How does a binder grip a surface where small hydrophobic patches lie among charged side chains and exposed backbone? That is the problem posed by this site on a 4Fe-4S ferredoxin-type domain-containing protein: covering the greasy spots also strips water from polar groups, which then need new partners. All structures and binding effects described here are computed predictions, not measurements.

The target: MENIVSEKIDRRKFLAGAGAGSLVLVSLGGCGSSQVRQPGTPHYGMVFDQNKCVGCRDCRIACNETNKLPKGVTRLLLELQDDKIEGKRGYAADRRYVRVSCQQCSDAPCVTVCPTGAAHRDPKTGIVTMYADKCVGCKYCIVACPYNARFINEETKVADNCDFCLHTRLEKGQQPACVEACKYDALVFGDLNDPNSYINKLLAVKDSVRIRPELGTEPSLRYIPIVKQGV

The starting binder, a nanobody: EVQLVESGGGLVQAGGSLRLSCAASGRTFRTYYMGWFRQAPGKERTFVARINYGSSDIYYADSVKGRFTISRDNAKNTVYLQMNSLKPEDTAIYYCAAVAVLLSEEGWQYWGQGTQVTVSS

Computed backbone of the complex, before any changes:
């Protein structure tokens, strides 16, 4: 089950970034003070439930529209797994999907390698995002990301990532566009530091996995793997 | 469609009590803060109280601390405001509101129609 999501990482880009040595894991509370969330701030996370996703891609469309992404780039991909389960939801192709995006790492290589501080952890929310005016387009964050989640927005010339819609929605009190757009409740967003939050109650009763947890990046996204019927 | 519907308003003597209810429908609110605001005649709408889904993050305006209690029944998708020791200055239209992410006390996403509370001296 966990190998399904861990295979989505581009080895060539990962090795190039990791080969620079700047991806050595930084432990929380010890060495990388810029990576540590301030006490009392939230720790936002997201859960994607593969069992509920039907592959409609409304989440990607809403993300691209809300965040004004140019053609040819996206903050999230809904990648098809090869493992099919026929007829389960009344569709001819009951395919399995993985929502691949920035993992909002607690120990983020993209922040560590950024020479200008453009890639940073927002001090109020703990969310990894970009100061557009500080980005010089060097692409170090793109090479360093083991999830291939960073890209250059060719209209702004700024390296971009999924920031949970921090500036386009969260600051307006709204949940991320992908969560709002999903009609099947496959996406849950919330504060992982609140033990009584709905996201934590969900994670307490459902088995979930992280993508490449062995890297020590500490992803904030979790995945509820598909349950195959007829096994 | 999303609806927040307040009830329980009315006329009450100073020192009395009222319990307001807000029934939410048309979407899930399991990740939302719910709250109460009020607008006195000729005044701007002001914050009263808020509560998160798990009832672990509760906050009151100074003017109502110790007198008002916000609570939430997630099974009924309903938020309550118990108002005790009411004063004439509590006279206002009380509005229920909801917001998914609370980064400021302003910018709440959903609003009810309001319920009148009048406190006579």

In the starting model, the binder's CDR1 loop forms salt bridges with target Glu180 and Asp185, CDR2 hydrogen-bonds to target Asp194, and CDR3 lies along the target from Leu170 to Gln175. Numbering is sequential along each chain, not an antibody scheme. Each round mutates the reference, meaning the best binder so far.

Problem: Does Tyr53His with Val101Leu enhance binding?

Solution: No, predicted binding falls sharply. In the reference, binder Tyr53 rests on target Tyr198, while binder Val101 contacts target Leu170 and pairs backbone to backbone with Gly173. The variant has no reliable placement, so we can only infer that the smaller ring covers less surface or that leucine crowds CDR3.

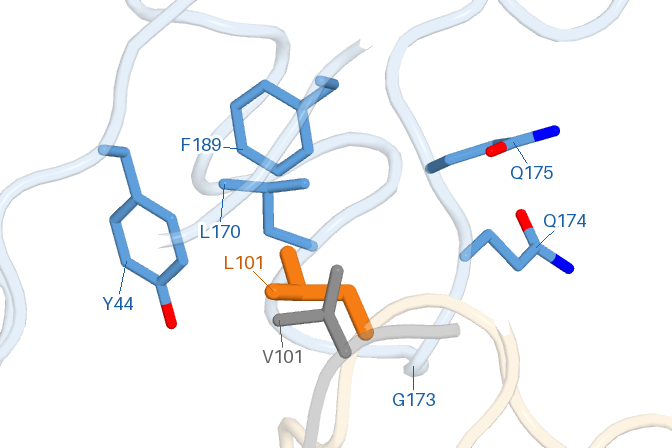
Val101Leu laid onto the reference pose near target Leu170 and Gly173, with the old side chain gray, the new one orange and target residues blue. Throughout, dashed lines are the polar contacts of just the one model drawn; the text counts only contacts that most of the models share.

Problem: Do Val99Leu and Gln109Asn leave binding unchanged?

Solution: No, modelled binding goes far down. Both CDR3 positions face target Gly173, which Val99 presses against and Gln109 only grazes. Lengthening one side chain while shortening the other may spoil that fit, though no dependable complex emerges to show it.

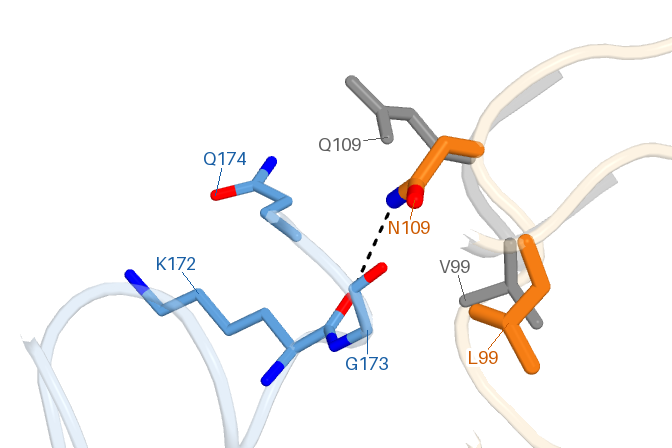
Val99Leu and Gln109Asn beside target Lys172, Gly173 and Gln174.

Problem: Which binds more strongly, the reference or its Arg27Lys, Tyr32Trp variant?

Solution: The reference is predicted to be stronger. Its CDR1 Arg27 forms a salt bridge with target Glu180, which binder Tyr32 brushes. The new contacts are uncertain. Lysine keeps the charge but lacks arginine's forked hydrogen-bonding group, and tryptophan may need more room.

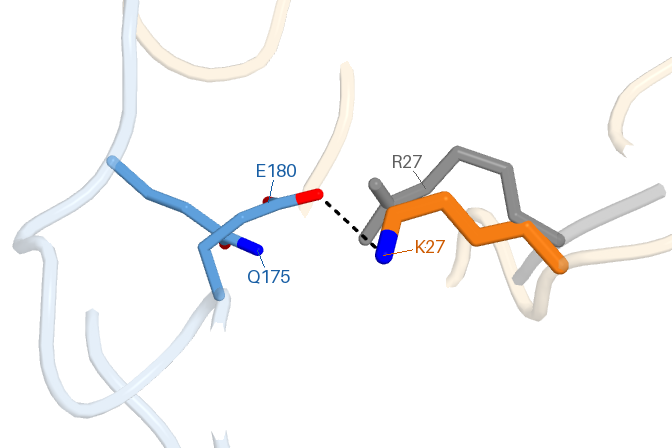
Arg27Lys near target Gln175 and Glu180.

Problem: Does a variant with Asn52Ser, Gly54Ile and Leu103Tyr outperform the reference?

Solution: No, it is predicted to underperform badly and finds no convincing pose. In CDR2, serine may fall short of Asn52's hydrogen bond to target Asp194, and replacing glycine restricts the backbone. In CDR3, tyrosine may not fit where Leu103 meets target Thr125, Leu170 and Glu171.

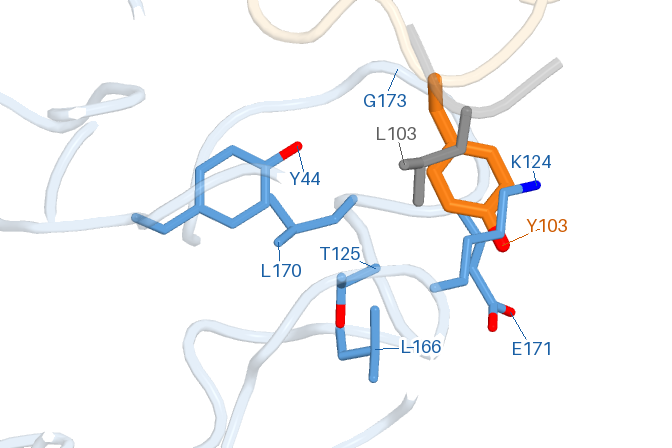
Leu103Tyr among target Thr125, Leu170 and Glu171.

Problem: Is a colleague right that Leu103Ile with Gln109Ala weakens binding?

Solution: No, the computed binding is stronger, and this variant becomes the reference. Binder Ile103 stays against target Thr125, Leu170 and Glu171, although the backbone hydrogen bond to Lys124 goes. Binder Ala109 settles onto target Gly173 and Gln174, which glutamine only skimmed. Nearby, binder Val101 leaves target Gly173, losing that hydrogen bond, and reaches Tyr44. In CDR1, Arg27 gains a bond to the backbone of target Glu180, and Tyr32 closes on target Gln175. Better packing plausibly outweighs the lost bonds, but neither mutation can be credited alone.

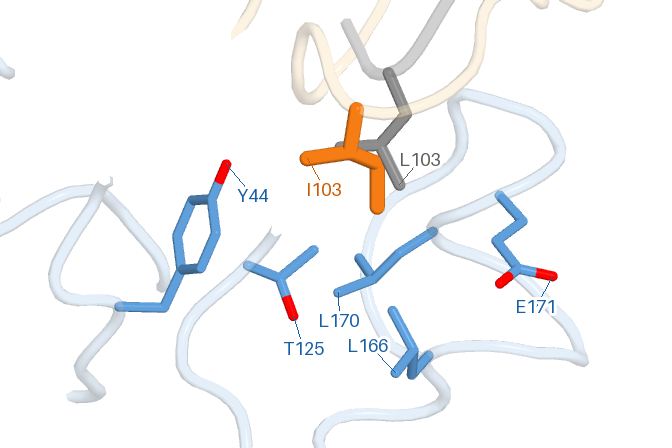
Leu103Ile with target Tyr44, Thr125, Leu170 and Glu171.

Problem: Do Asn52Arg, Val101Glu and Ala109Thr strengthen binding?

Solution: No, they greatly reduce predicted binding, leaving no trustworthy pose. Glutamate puts a charge where binder Val101 touches target Tyr44 and Leu170, probably a costly place to shed water. The other mutations may disturb the hydrogen bond to target Asp194 and the close fit against Gly173.

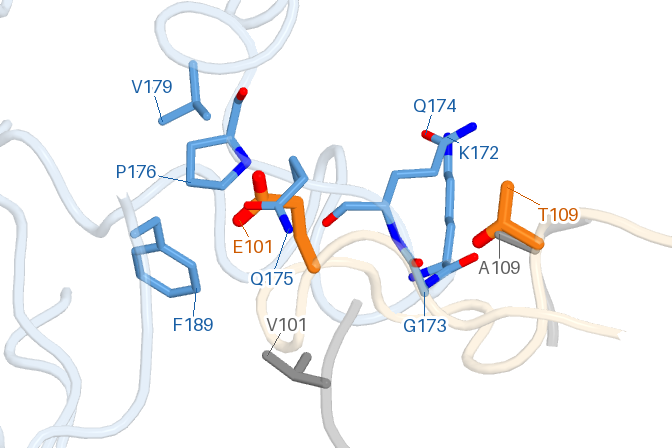
Val101Glu and Ala109Thr laid onto the reference pose near target Gly173, Gln174 and Phe189.

Problem: Is binding unchanged by Thr31Phe, Ile103Tyr and Ala109Gln?

Solution: No, it drops steeply in the prediction, and the new contacts cannot be assigned. In CDR1, phenylalanine lacks the hydroxyl of Thr31, a residue that hydrogen-bonds to target Gln175. In CDR3, tyrosine again brings bulk toward target Leu170, and restoring glutamine may undo alanine's snug fit.

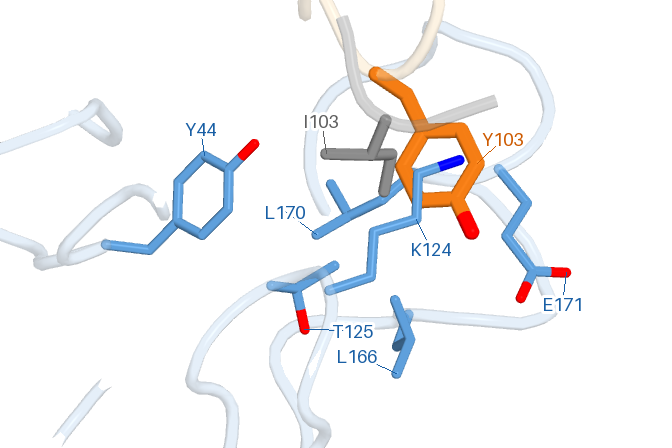
Ile103Tyr beside target Thr125, Leu170 and Glu171.

Problem: How does a variant with Tyr53Ile, Ala109Pro and Tyr110His rank against the reference?

Solution: The reference is expected to bind more strongly. Binder Ile53 loses tyrosine's contact with target Tyr198 and finds no lasting substitute, while binder Ser56 stops packing against target Asn196. In CDR3, Pro109 still meets target Gly173 and Gln174, and position 110 remains peripheral, so the loss may lie in CDR2.

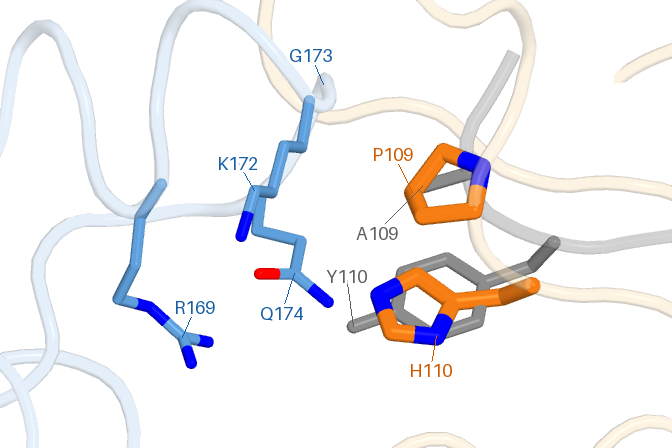
Ala109Pro and Tyr110His near target Arg169, Gly173 and Gln174.

Problem: Does Tyr32Asp with Gly54Ala beat the reference?

Solution: No, its modelled binding is much weaker, with no credible placement. Aspartate removes the ring lying against target Gln175 and may repel nearby Glu180. Alanine could also strain CDR2 where glycine skirts target Asn196 and Lys201.

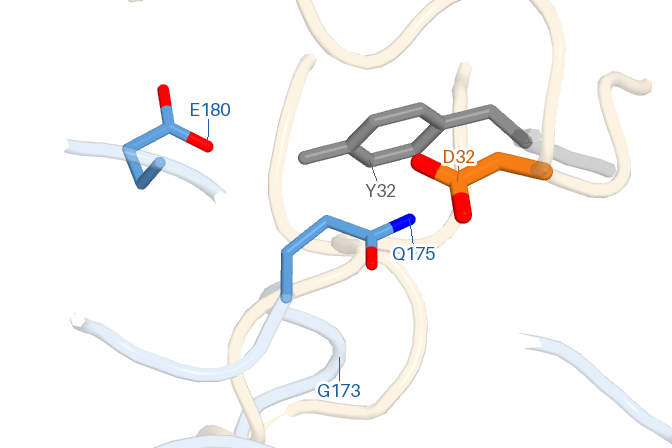
Tyr32Asp laid onto the reference pose beside target Gln175 and Glu180.

Problem: A colleague expects Arg27Trp with Ile103Leu to bind more poorly. Is that so?

Solution: Yes, far more poorly, according to the prediction. Binder Arg27 hydrogen-bonds to the backbone of target Glu180 and Cys182, whereas tryptophan hardly reaches Glu180. Binder Leu103 regains the backbone bond to target Lys124 but loses isoleucine's packing, and binder Thr31 slips off target Tyr198. New contacts between binder Tyr110 and target Gln174 apparently cannot compensate.

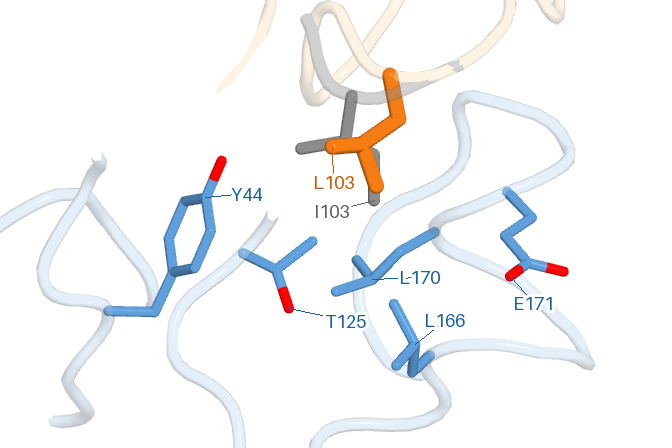
Ile103Leu facing target Thr125, Leu170 and Glu171.

Problem: Do Tyr53Trp and Leu102Lys enhance binding?

Solution: No, computed binding is much reduced. Tryptophan keeps the contact with target Tyr198 and adds Ser197 and Lys201, while CDR3 position 102 has no stable partner before or after. The contacts do not explain this loss.

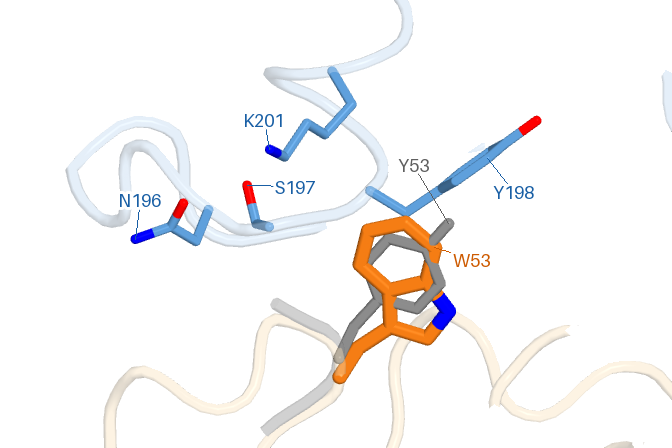
Tyr53Trp with target Ser197, Tyr198 and Lys201.

Problem: Do Tyr53Leu, Val99Ala and Gly107Ser leave binding as it is?

Solution: No, predicted binding rises greatly, making this the new reference. Binder Leu53 trades target Tyr198 for Asn196 and Ser197. In CDR3, Ala99 eases away from target Gly173, and Ser107 lightly touches the target from Glu171 to Gly173. There are apparent costs: binder Tyr32 and Ser56 lose their holds on target Gln175 and Asn196, respectively, and binder Asp57 approaches the like-charged target Asp194. Smaller side chains at 53 and 99 may let the loops seat better, but the contacts do not account for so large a gain.

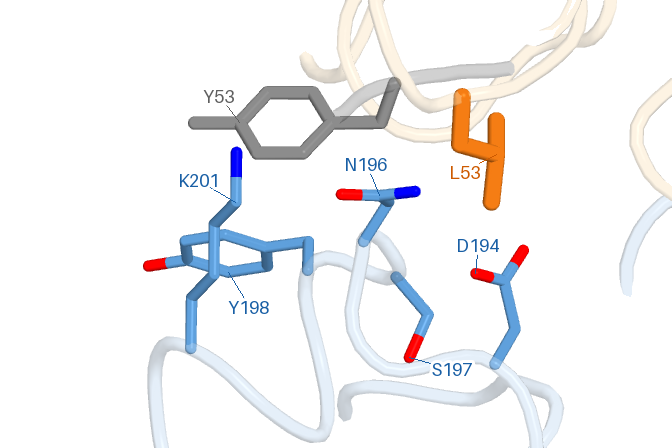
Tyr53Leu beside target Asn196, Ser197 and Tyr198.

Problem: Which is stronger, the reference or a variant with Arg27Gln and Tyr33Arg?

Solution: The reference, by a wide predicted margin. Its Arg27 now combines bonds to the target backbone with a salt bridge to Asp185, which neutral glutamine cannot form. Also in CDR1, Tyr33 only grazes target Asp194. With the variant's placement uncertain, the new arginine's role is unknown.

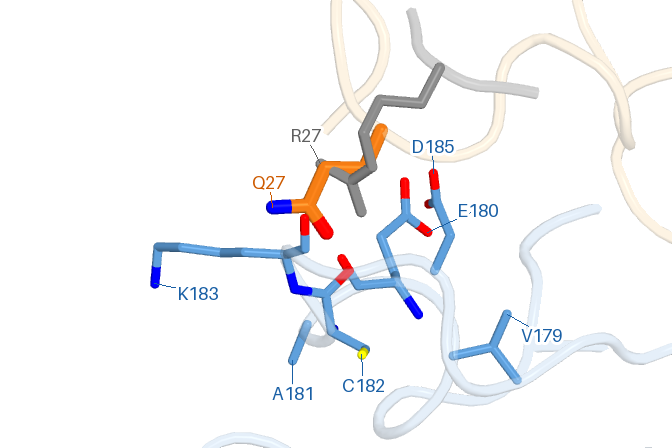
Arg27Gln near target Glu180, Cys182 and Asp185.

Problem: Does Ala100Lys with Ala109Val outperform the reference?

Solution: No, it is predicted to do far worse, with no reliable pose. Both CDR3 alanines sit close to target Gly173. Ala100 hydrogen-bonds to it through the backbone and nestles against target Gln174 and Gln175, so larger side chains could pry the chains apart.

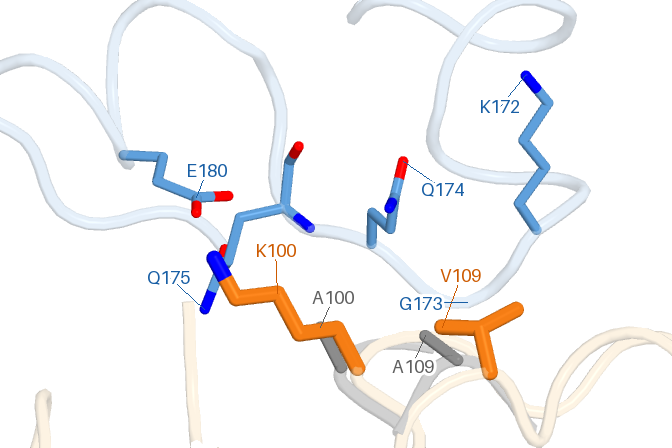
Ala100Lys and Ala109Val laid onto the reference pose by target Gly173, Gln174 and Gln175.

The best design overall carries Tyr53Leu, Val99Ala, Leu103Ile, Gly107Ser and Gln109Ala. It has a confidently modelled interface and is predicted to bind far better than the starting nanobody.

Its sequence: EVQLVESGGGLVQAGGSLRLSCAASGRTFRTYYMGWFRQAPGKERTFVARINLGSSDIYYADSVKGRFTISRDNAKNTVYLQMNSLKPEDTAIYYCAAAAVLISEESWAYWGQGTQVTVSS

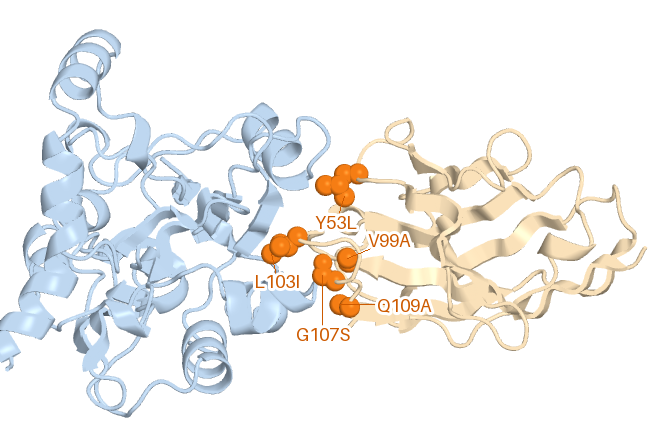
The final complex, with the target pale blue, the binder pale orange and side chains that differ from the start as orange spheres.

What does this target want? Every round combines mutations, so preferences at single positions remain inferences. In CDR1, the predictions favor keeping Arg27 for target Asp185 and the nearby backbone, with Arg30 and Thr31 hydrogen-bonding to target Tyr198 and Gln175, respectively. In CDR2, they favor leucine at 53 against target Asn196 and Ser197, with Asn52 and Gly54 retained around it.

In CDR3, they favor small alanines at 99, 100 and 109 around target Gly173. Compact hydrophobic side chains cover the patches alongside: Val101 on target Tyr44 and Phe189, and Ile103 on target Thr125, Leu170 and Glu171. The predictions argue against replacing binder Arg27, putting charge at 32, 100 or 101, using tyrosine at 103, or adding bulk where CDR3 meets the target's backbone.